Student: Acyl carrier proteins carry their phosphopantetheine arm on a conserved serine, and this nanobody is modelled against that serine in one from Verrucomicrobiota.

The target sequence is: MPDSRLPRLQRIFRDVLDEPSLQLAEDFSTAAHPEWDSVVMVQIVLAVEQEFGCELEMAQVAEIKSVADILRCLP

The starting nanobody is: QVQLVESGGGLVQPGRSLRLSCAASGYDIDEAFMAWYRQAPGKQRELVASIFGEERTYYADSVKGRFTISRDNGKNTVYLQMNSLKPEDTAVYYCNVGFEDYWGQGTQVTVSS

Backbone model:
């Protein structure tokens, strides 16, 4: 089954990237999407923390390369 | 073209301090995730410190309280102040733009009597 948190991440990505039609998948990656740069990643992580009420570990954040990686960091 | 140039390494005695600099060109480091890694011979590269967004910082347990990362956006430069250096801090230190494949050439820090 698709991860039920994916629609919430999609809203975050659409807002941060200013891409209201973006279709987010777990394999959406930094390697394939150069617009997902360091500054964008900071904005995404902060928005994720606010949306999910958590604080991600920076050692984990440093290793994020895809949406699947973000899902693994969530409680 | 993005270029990161580390400087400030050297040979120092235990207990002394060094300040590393990482000058960036071709990339604006303001509000980016910037990091210092180090790699000792025969070991995997490890995250030492990072600065995330405006003021959020992270330090590996082995350096916490001794090292300080900071950023001067006007000079497009990141710093690592390393105090109370120990022999186990001996490594090549690398500056990195987090989530990008932009790395400096590294600067050697050797802490030895």
């Amino acid at each position: 089954m698709p991860d039920s948190r994916l629609p919430r991440l999609q809203r975050i990505f659409r807002d941060v990237l200013d891409e209201p039609s973006l279709q987010l998948a777990e394999d959406f990656s930094t390697a394939a999407h150069p617009e997902w740069d360091s500054v964008v990643m900071v904005q995404i992580v902060l928005a994720v923390e606010q949306e999910f009420g958590c604080e991600l570990e920076m050692a984990q954040v440093a290793e994020i390369k895809s949406v699947a990686d973000i899902l693994r960091c969530l409680p | 073209q993005v270029q990161l140039v580390e400087s400030g390494g050297g040979l120092v005695q235990p207990g002394r301090s060094l300040r590393l600099s990482c000058a960036a060109s071709g990339y604006d480091i303001d509000e980016a995730f910037m990091a210092w890694y180090r790699q000792a011979p025969g070991k995997q590269r490890e995250l030492v410190a990072s600065i995330f967004g405006e003021e959020r910082t992270y330090y590996a347990d082995s350096v916490k309280g001794r090292f300080t990362i900071s950023r001067d956006n006007g000079k497009n430069t990141v710093y690592l102040q390393m105090n109370s250096l120990k022999p186990e801090d001996t490594a090549v230190y690398y500056c990195n733009v987090g989530f990008e494949d932009y790395w400096g050439q590294g600067t050697q820090v050797t802490v030895s009597s």

How does it sit?

Tutor: The structures and outcomes here all come from computer prediction, not measurement. Numbering runs sequentially along each chain, without an antibody scheme. The serine is target S38, beside acidic D37, and the binder's CDR1 and CDR3 hydrogen-bond to it. CDR2 covers a hydrophobic patch formed by target V42, V45, L46 and M58, and reaches E49 and E55 at its edge.

Student: The first design is E31G/Y58D. Binder E31 only grazes target V39 and V42, while Y58 rests on M58 and A59. What happens?

Tutor: The pair is predicted to strengthen binding and becomes the incumbent, the design that new mutations are built on and judged against. G31 still grazes both valines, and D58 keeps M58 but leaves A59. The contacts don't explain the gain, and neither mutation can be credited alone.

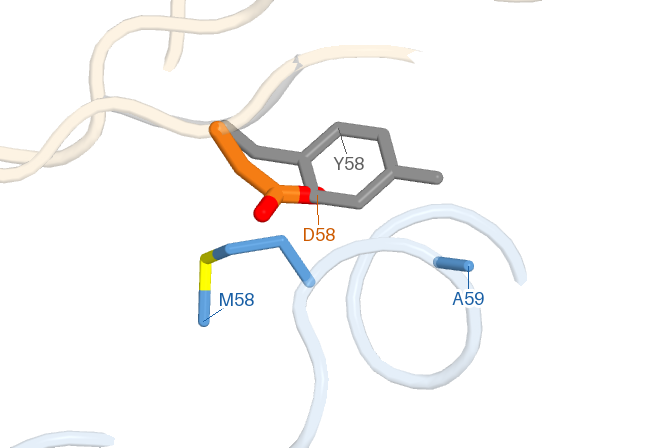
Y58D beside target M58 and A59, with the old side chain gray, the new one orange and target residues blue. These views use one predicted model apiece and draw its polar contacts as dashes; the text goes by what most predictions agree on, which may be fewer bonds.

Student: What about G31I, where the glycine just brushes target V39 and V42?

Tutor: Predicted binding is about the same, so G31 stays. The isoleucine hardly reaches V42. Hydrogen bonds to target S38 rearrange, with binder Y27 and E100 gaining them as F33 and G98 lose theirs, so the changes may cancel.

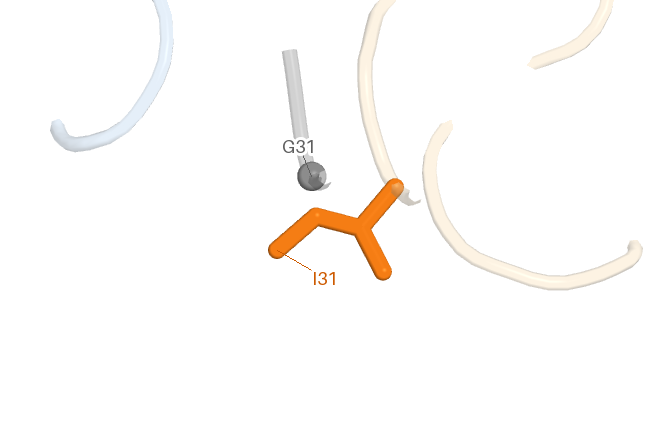
G31I, with no target residue close enough to be drawn.

Student: And G31L/R56I? G31 is marginal, while binder R56 forms salt bridges with target E49 and E55 and hydrogen-bonds to the L56 backbone.

Tutor: This design is expected to be a much weaker binder and is dropped. L31 remains peripheral, and I56 only skims target L46. Isoleucine has neither arginine's charge nor its side-chain hydrogen bond donors, a likely cost, though the leucine may contribute.

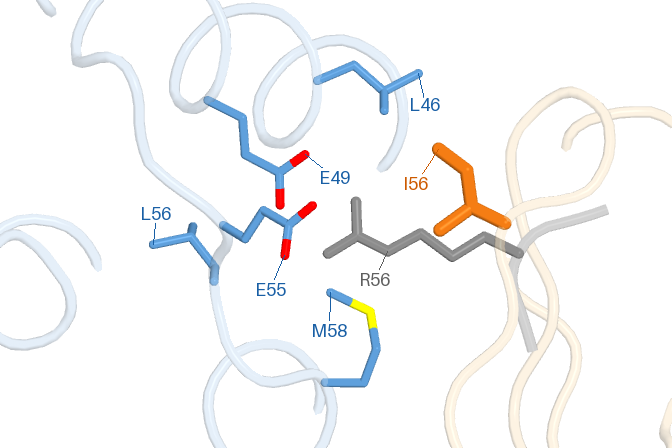
R56I with target L46, E49, E55, L56 and M58.

Student: How about A32I/F99N? Binder A32 lightly touches target S38, V39 and V42, and F99 lies against S38, M41, V61 and A62.

Tutor: Together they are predicted to weaken binding greatly, so the incumbent stands. I32 presses on S38 and V42, and N99 hydrogen-bonds to the backbone of V61 and A62, but binder F33 loses its bond to S38. Crowding at 32 or a polar group on a greasy surface at 99 could be responsible.

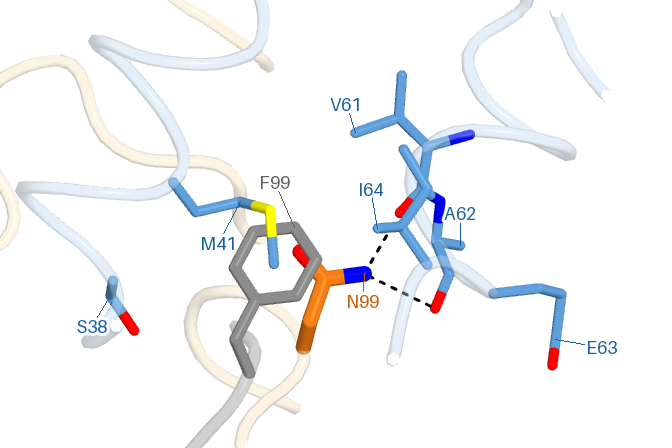
F99N with target S38, M41, V61, A62, E63 and I64.

Student: Binder D58 sits against target M58. How does D58L fare?

Tutor: It is expected to be a weaker binder, and D58 remains. Leucine touches the same methionine, while binder R56 loses its hydrogen bond to the L56 backbone. Perhaps the aspartate helps position that arginine. A hydrophobic neighbour does not automatically call for a hydrophobic partner.

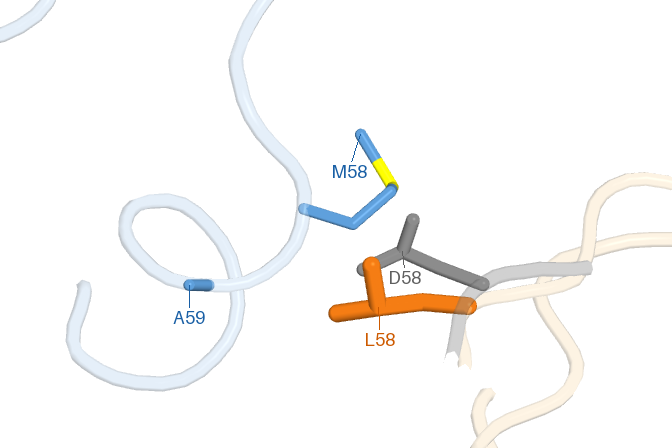
D58L with target M58 and A59.

Student: What does R56S do by itself, given the arginine's links to target E49, E55 and L56?

Tutor: The mutation is predicted to weaken binding and is not kept. Serine makes no lasting contact with the target. With the isoleucine result, this suggests that the acidic edge favors a long, positively charged side chain.

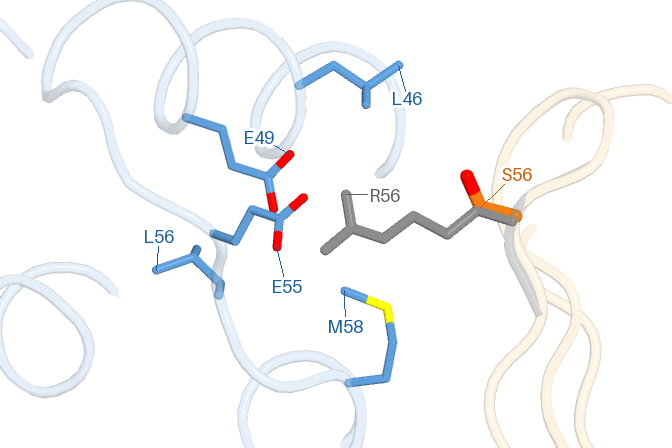
R56S with target L46, E49, E55, L56 and M58.

Student: Then E100N. Binder E100 hydrogen-bonds to the backbone of target S38 and lies against D37, which shares its charge.

Tutor: This is expected to be a stronger binder, and it takes over as incumbent. Asparagine keeps the bond to S38, and binder Y27 gains one to D37. Removing the repulsion between two carboxylates probably lets the loops settle around the aspartate.

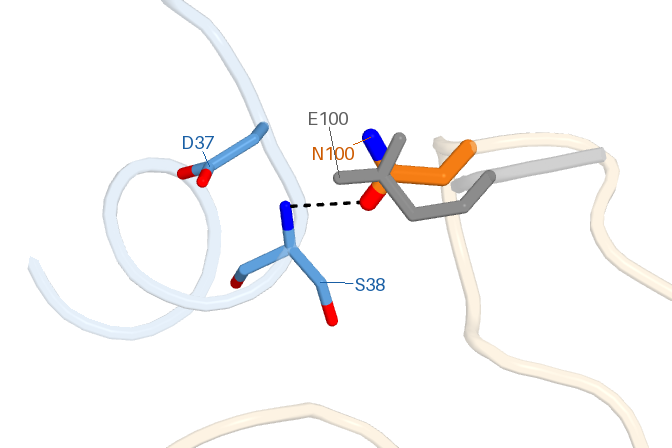
E100N with target D37 and S38.

Student: What of Y27T/D30Y? Binder Y27 hydrogen-bonds to target D37 and the S38 backbone and leans on S38, while D30 scarcely meets V39.

Tutor: The combination is predicted to weaken binding and is set aside. T27 has no stable contact, and Y30 is as peripheral as the aspartate. Threonine's short reach is the likelier cause, although this design cannot separate the two.

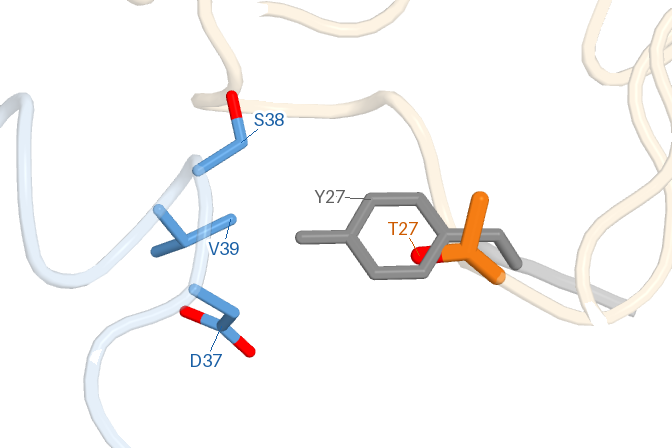
Y27T with target D37, S38 and V39.

Student: Binder V97 makes only glancing contact with target S38. What comes of V97W?

Tutor: A weaker binder is expected, so V97 stays. W97 lies against S38 and bonds to it through its backbone, but binder G98 and N100 lose their own bonds to that serine, and F99 leaves A62. The bulky ring seems to displace more than it adds.

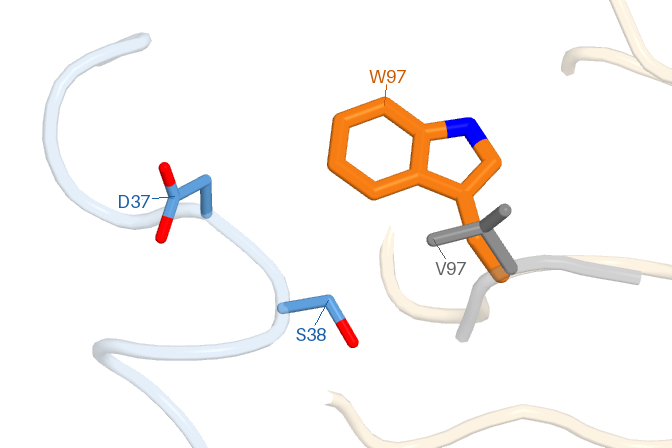
V97W with target D37 and S38.

Student: And next door, G98I, where the glycine's backbone hydrogen-bonds to target S38?

Tutor: Binding is predicted to be essentially unchanged, and the incumbent holds. I98 keeps the backbone bond and adds contact with target A62. However, binder Y27 loses its bond to D37 and R56 its bond to L56, which may offset the extra packing.

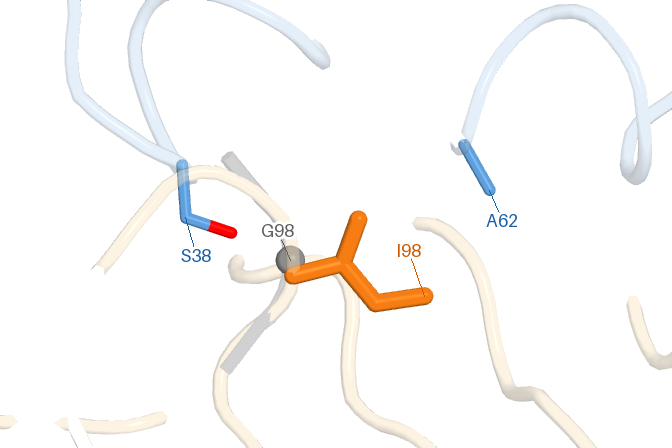
G98I with target S38 and A62.

Student: Back at binder G31, on the fringe of target V39 and V42, what does G31D do?

Tutor: It is predicted to weaken binding, so glycine is retained. The contacts stay just as faint and offer no explanation. Since isoleucine is tolerated and the first design's gain includes removing a glutamate here, negative charge may be unwelcome at this position.

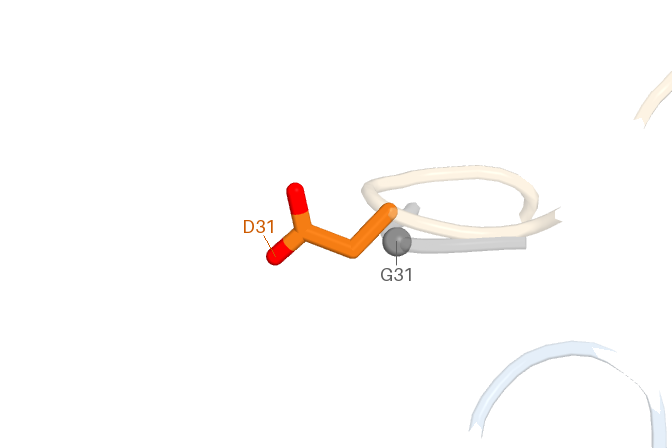
G31D, with no target residue close enough to be drawn.

Student: Y27F removes only a hydroxyl from the tyrosine that bonds to target D37 and S38. Does that matter?

Tutor: The design is expected to be a weaker binder and is not adopted. F27 loses both hydrogen bonds and merely brushes S38. Threonine has a hydroxyl without the reach, and phenylalanine the reach without the hydroxyl, so the position appears to need both.

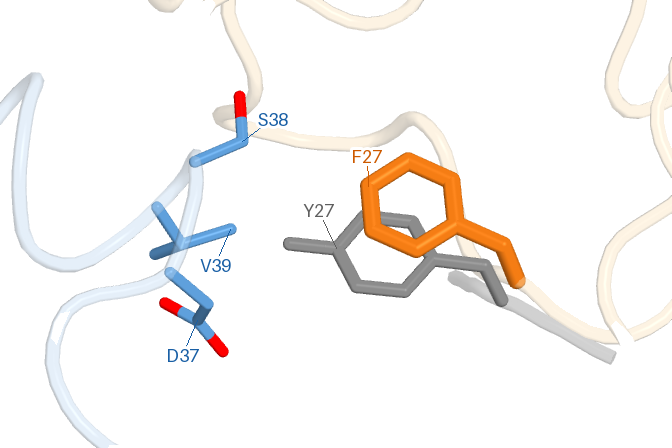
Y27F with target D37, S38 and V39.

Student: What about D30A, at a binder residue that hardly touches target V39?

Tutor: Predicted binding shows no real change, and D30 stays. Alanine is equally remote from V39. The aspartate seems to contribute little, which fits Y27T being the costly half of the earlier pair.

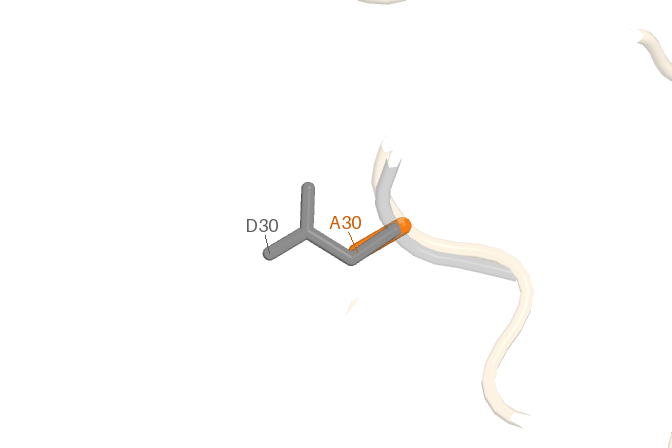
D30A, with no target residue close enough to be drawn.

Student: How does F99V fare? The binder's phenylalanine spans target S38, M41, V61 and A62.

Tutor: It is predicted to strengthen binding, giving a new incumbent. Valine keeps S38 and M41, and trades V61 and A62 for T30 and D37. A compact nonpolar side chain may fit more snugly beside the serine. Asparagine is also small, but it is polar and comes paired with A32I, so it says little about size.

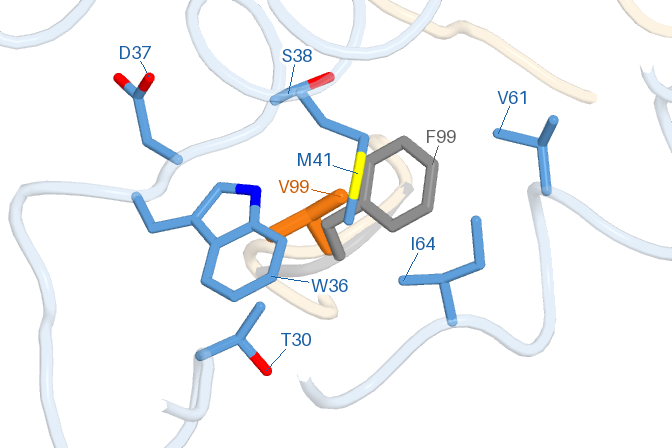
F99V with target T30, W36, D37, S38, M41, V61 and I64.

Student: Binder N100 now touches target D37 as well as bonding to the S38 backbone. What happens with N100Y?

Tutor: It is expected to bind about as well, so N100 remains. Tyrosine lies against D37 but lacks the bond to S38. That supports the idea that the gain at this position comes mainly from shedding negative charge.

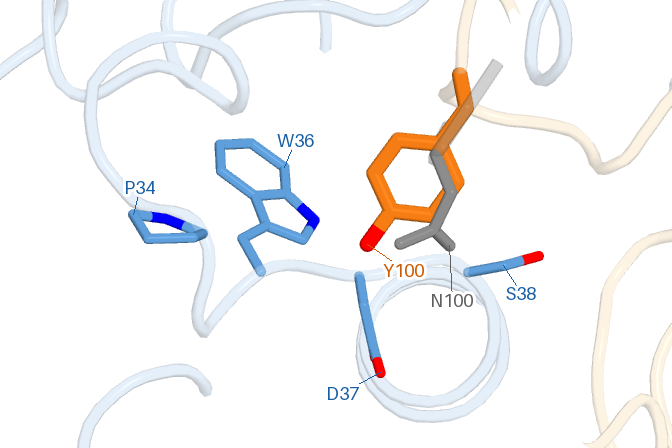
N100Y with target P34, W36, D37 and S38.

Student: And Y27F with V99 in place? Here the tyrosine bonds to target D37 and rests on S38.

Tutor: Again it is predicted to weaken binding, and Y27 stays. Phenylalanine loses the D37 bond and only skims S38. The hydroxyl appears useful with either residue at binder position 99.

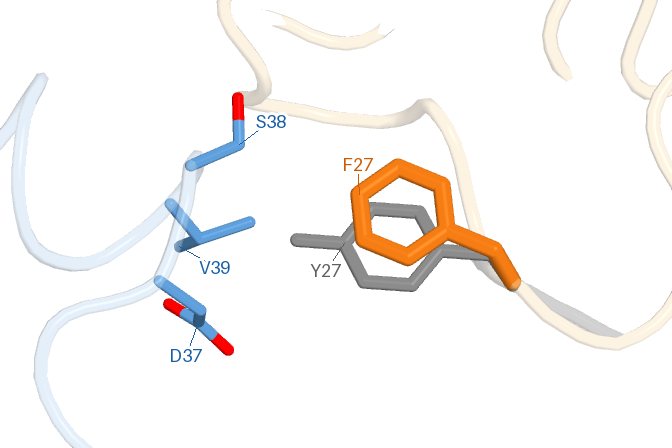
Y27F in the V99 background, with target D37, S38 and V39.

Student: What about F52M? Binder F52 covers target V42, V45, L46, M58 and V61.

Tutor: This design is expected to be a stronger binder and becomes the incumbent. M52 keeps V42, V45 and M58 while giving up L46 and V61, and binder R56 gains contact with M58. A flexible hydrophobic chain may follow this surface better than a rigid ring, even while touching less of it.

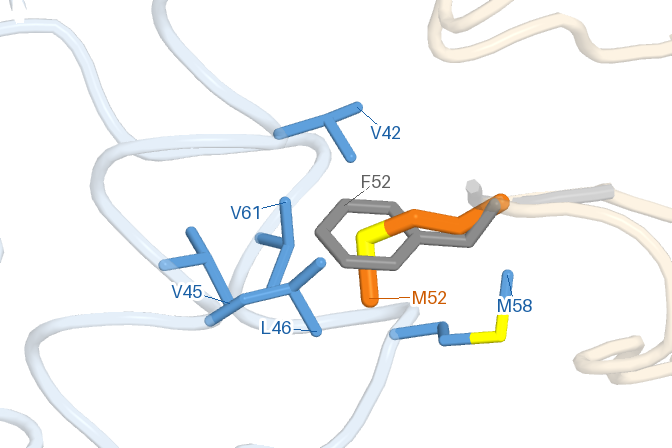
F52M with target V42, V45, L46, M58 and V61.

Student: Which design is best overall?

Tutor: That one, carrying E31G/F52M/Y58D/F99V/E100N. It is expected to be a much stronger binder than the starting nanobody, and its interface is modelled with confidence.

Its sequence is: QVQLVESGGGLVQPGRSLRLSCAASGYDIDGAFMAWYRQAPGKQRELVASIMGEERTDYADSVKGRFTISRDNGKNTVYLQMNSLKPEDTAVYYCNVGVNDYWGQGTQVTVSS

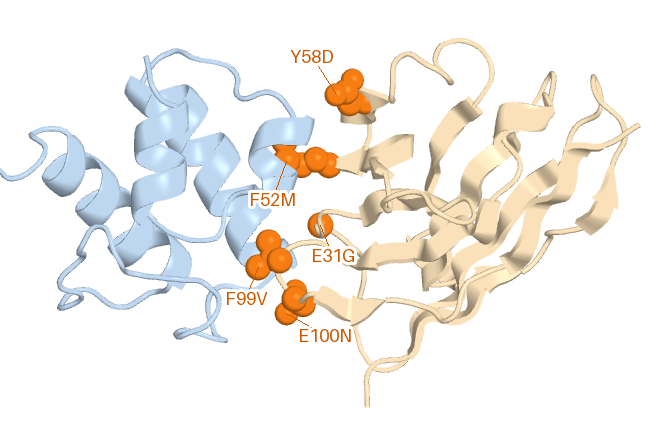
The whole final complex, with the target pale blue, the binder pale orange and side chains that differ from the start as orange spheres.

Student: So what does this target want from a binder?

Tutor: Around target D37 and S38, the predictions favor a tyrosine at binder position 27 to hydrogen-bond to the aspartate, a compact nonpolar residue at 99 and an uncharged one at 100. Backbone bonds from binder F33 and G98 help hold the serine.

On the hydrophobic patch, they favor methionine at binder position 52, against target V42, V45 and M58. Binder F33 covers M58, V61 and A62, though it is never varied. At the acidic edge they favor arginine at 56, pairing with target E49 and bonding to the L56 backbone, with aspartate preferred to leucine nearby at 58.

They disfavor acidic residues at binder positions 31 and 100, a bulky ring at 97, and loss of the Y27 hydroxyl or the R56 side chain. Added bulk brings no predicted gain in these designs, whereas slimmer hydrophobic residues at 52 and 99 do.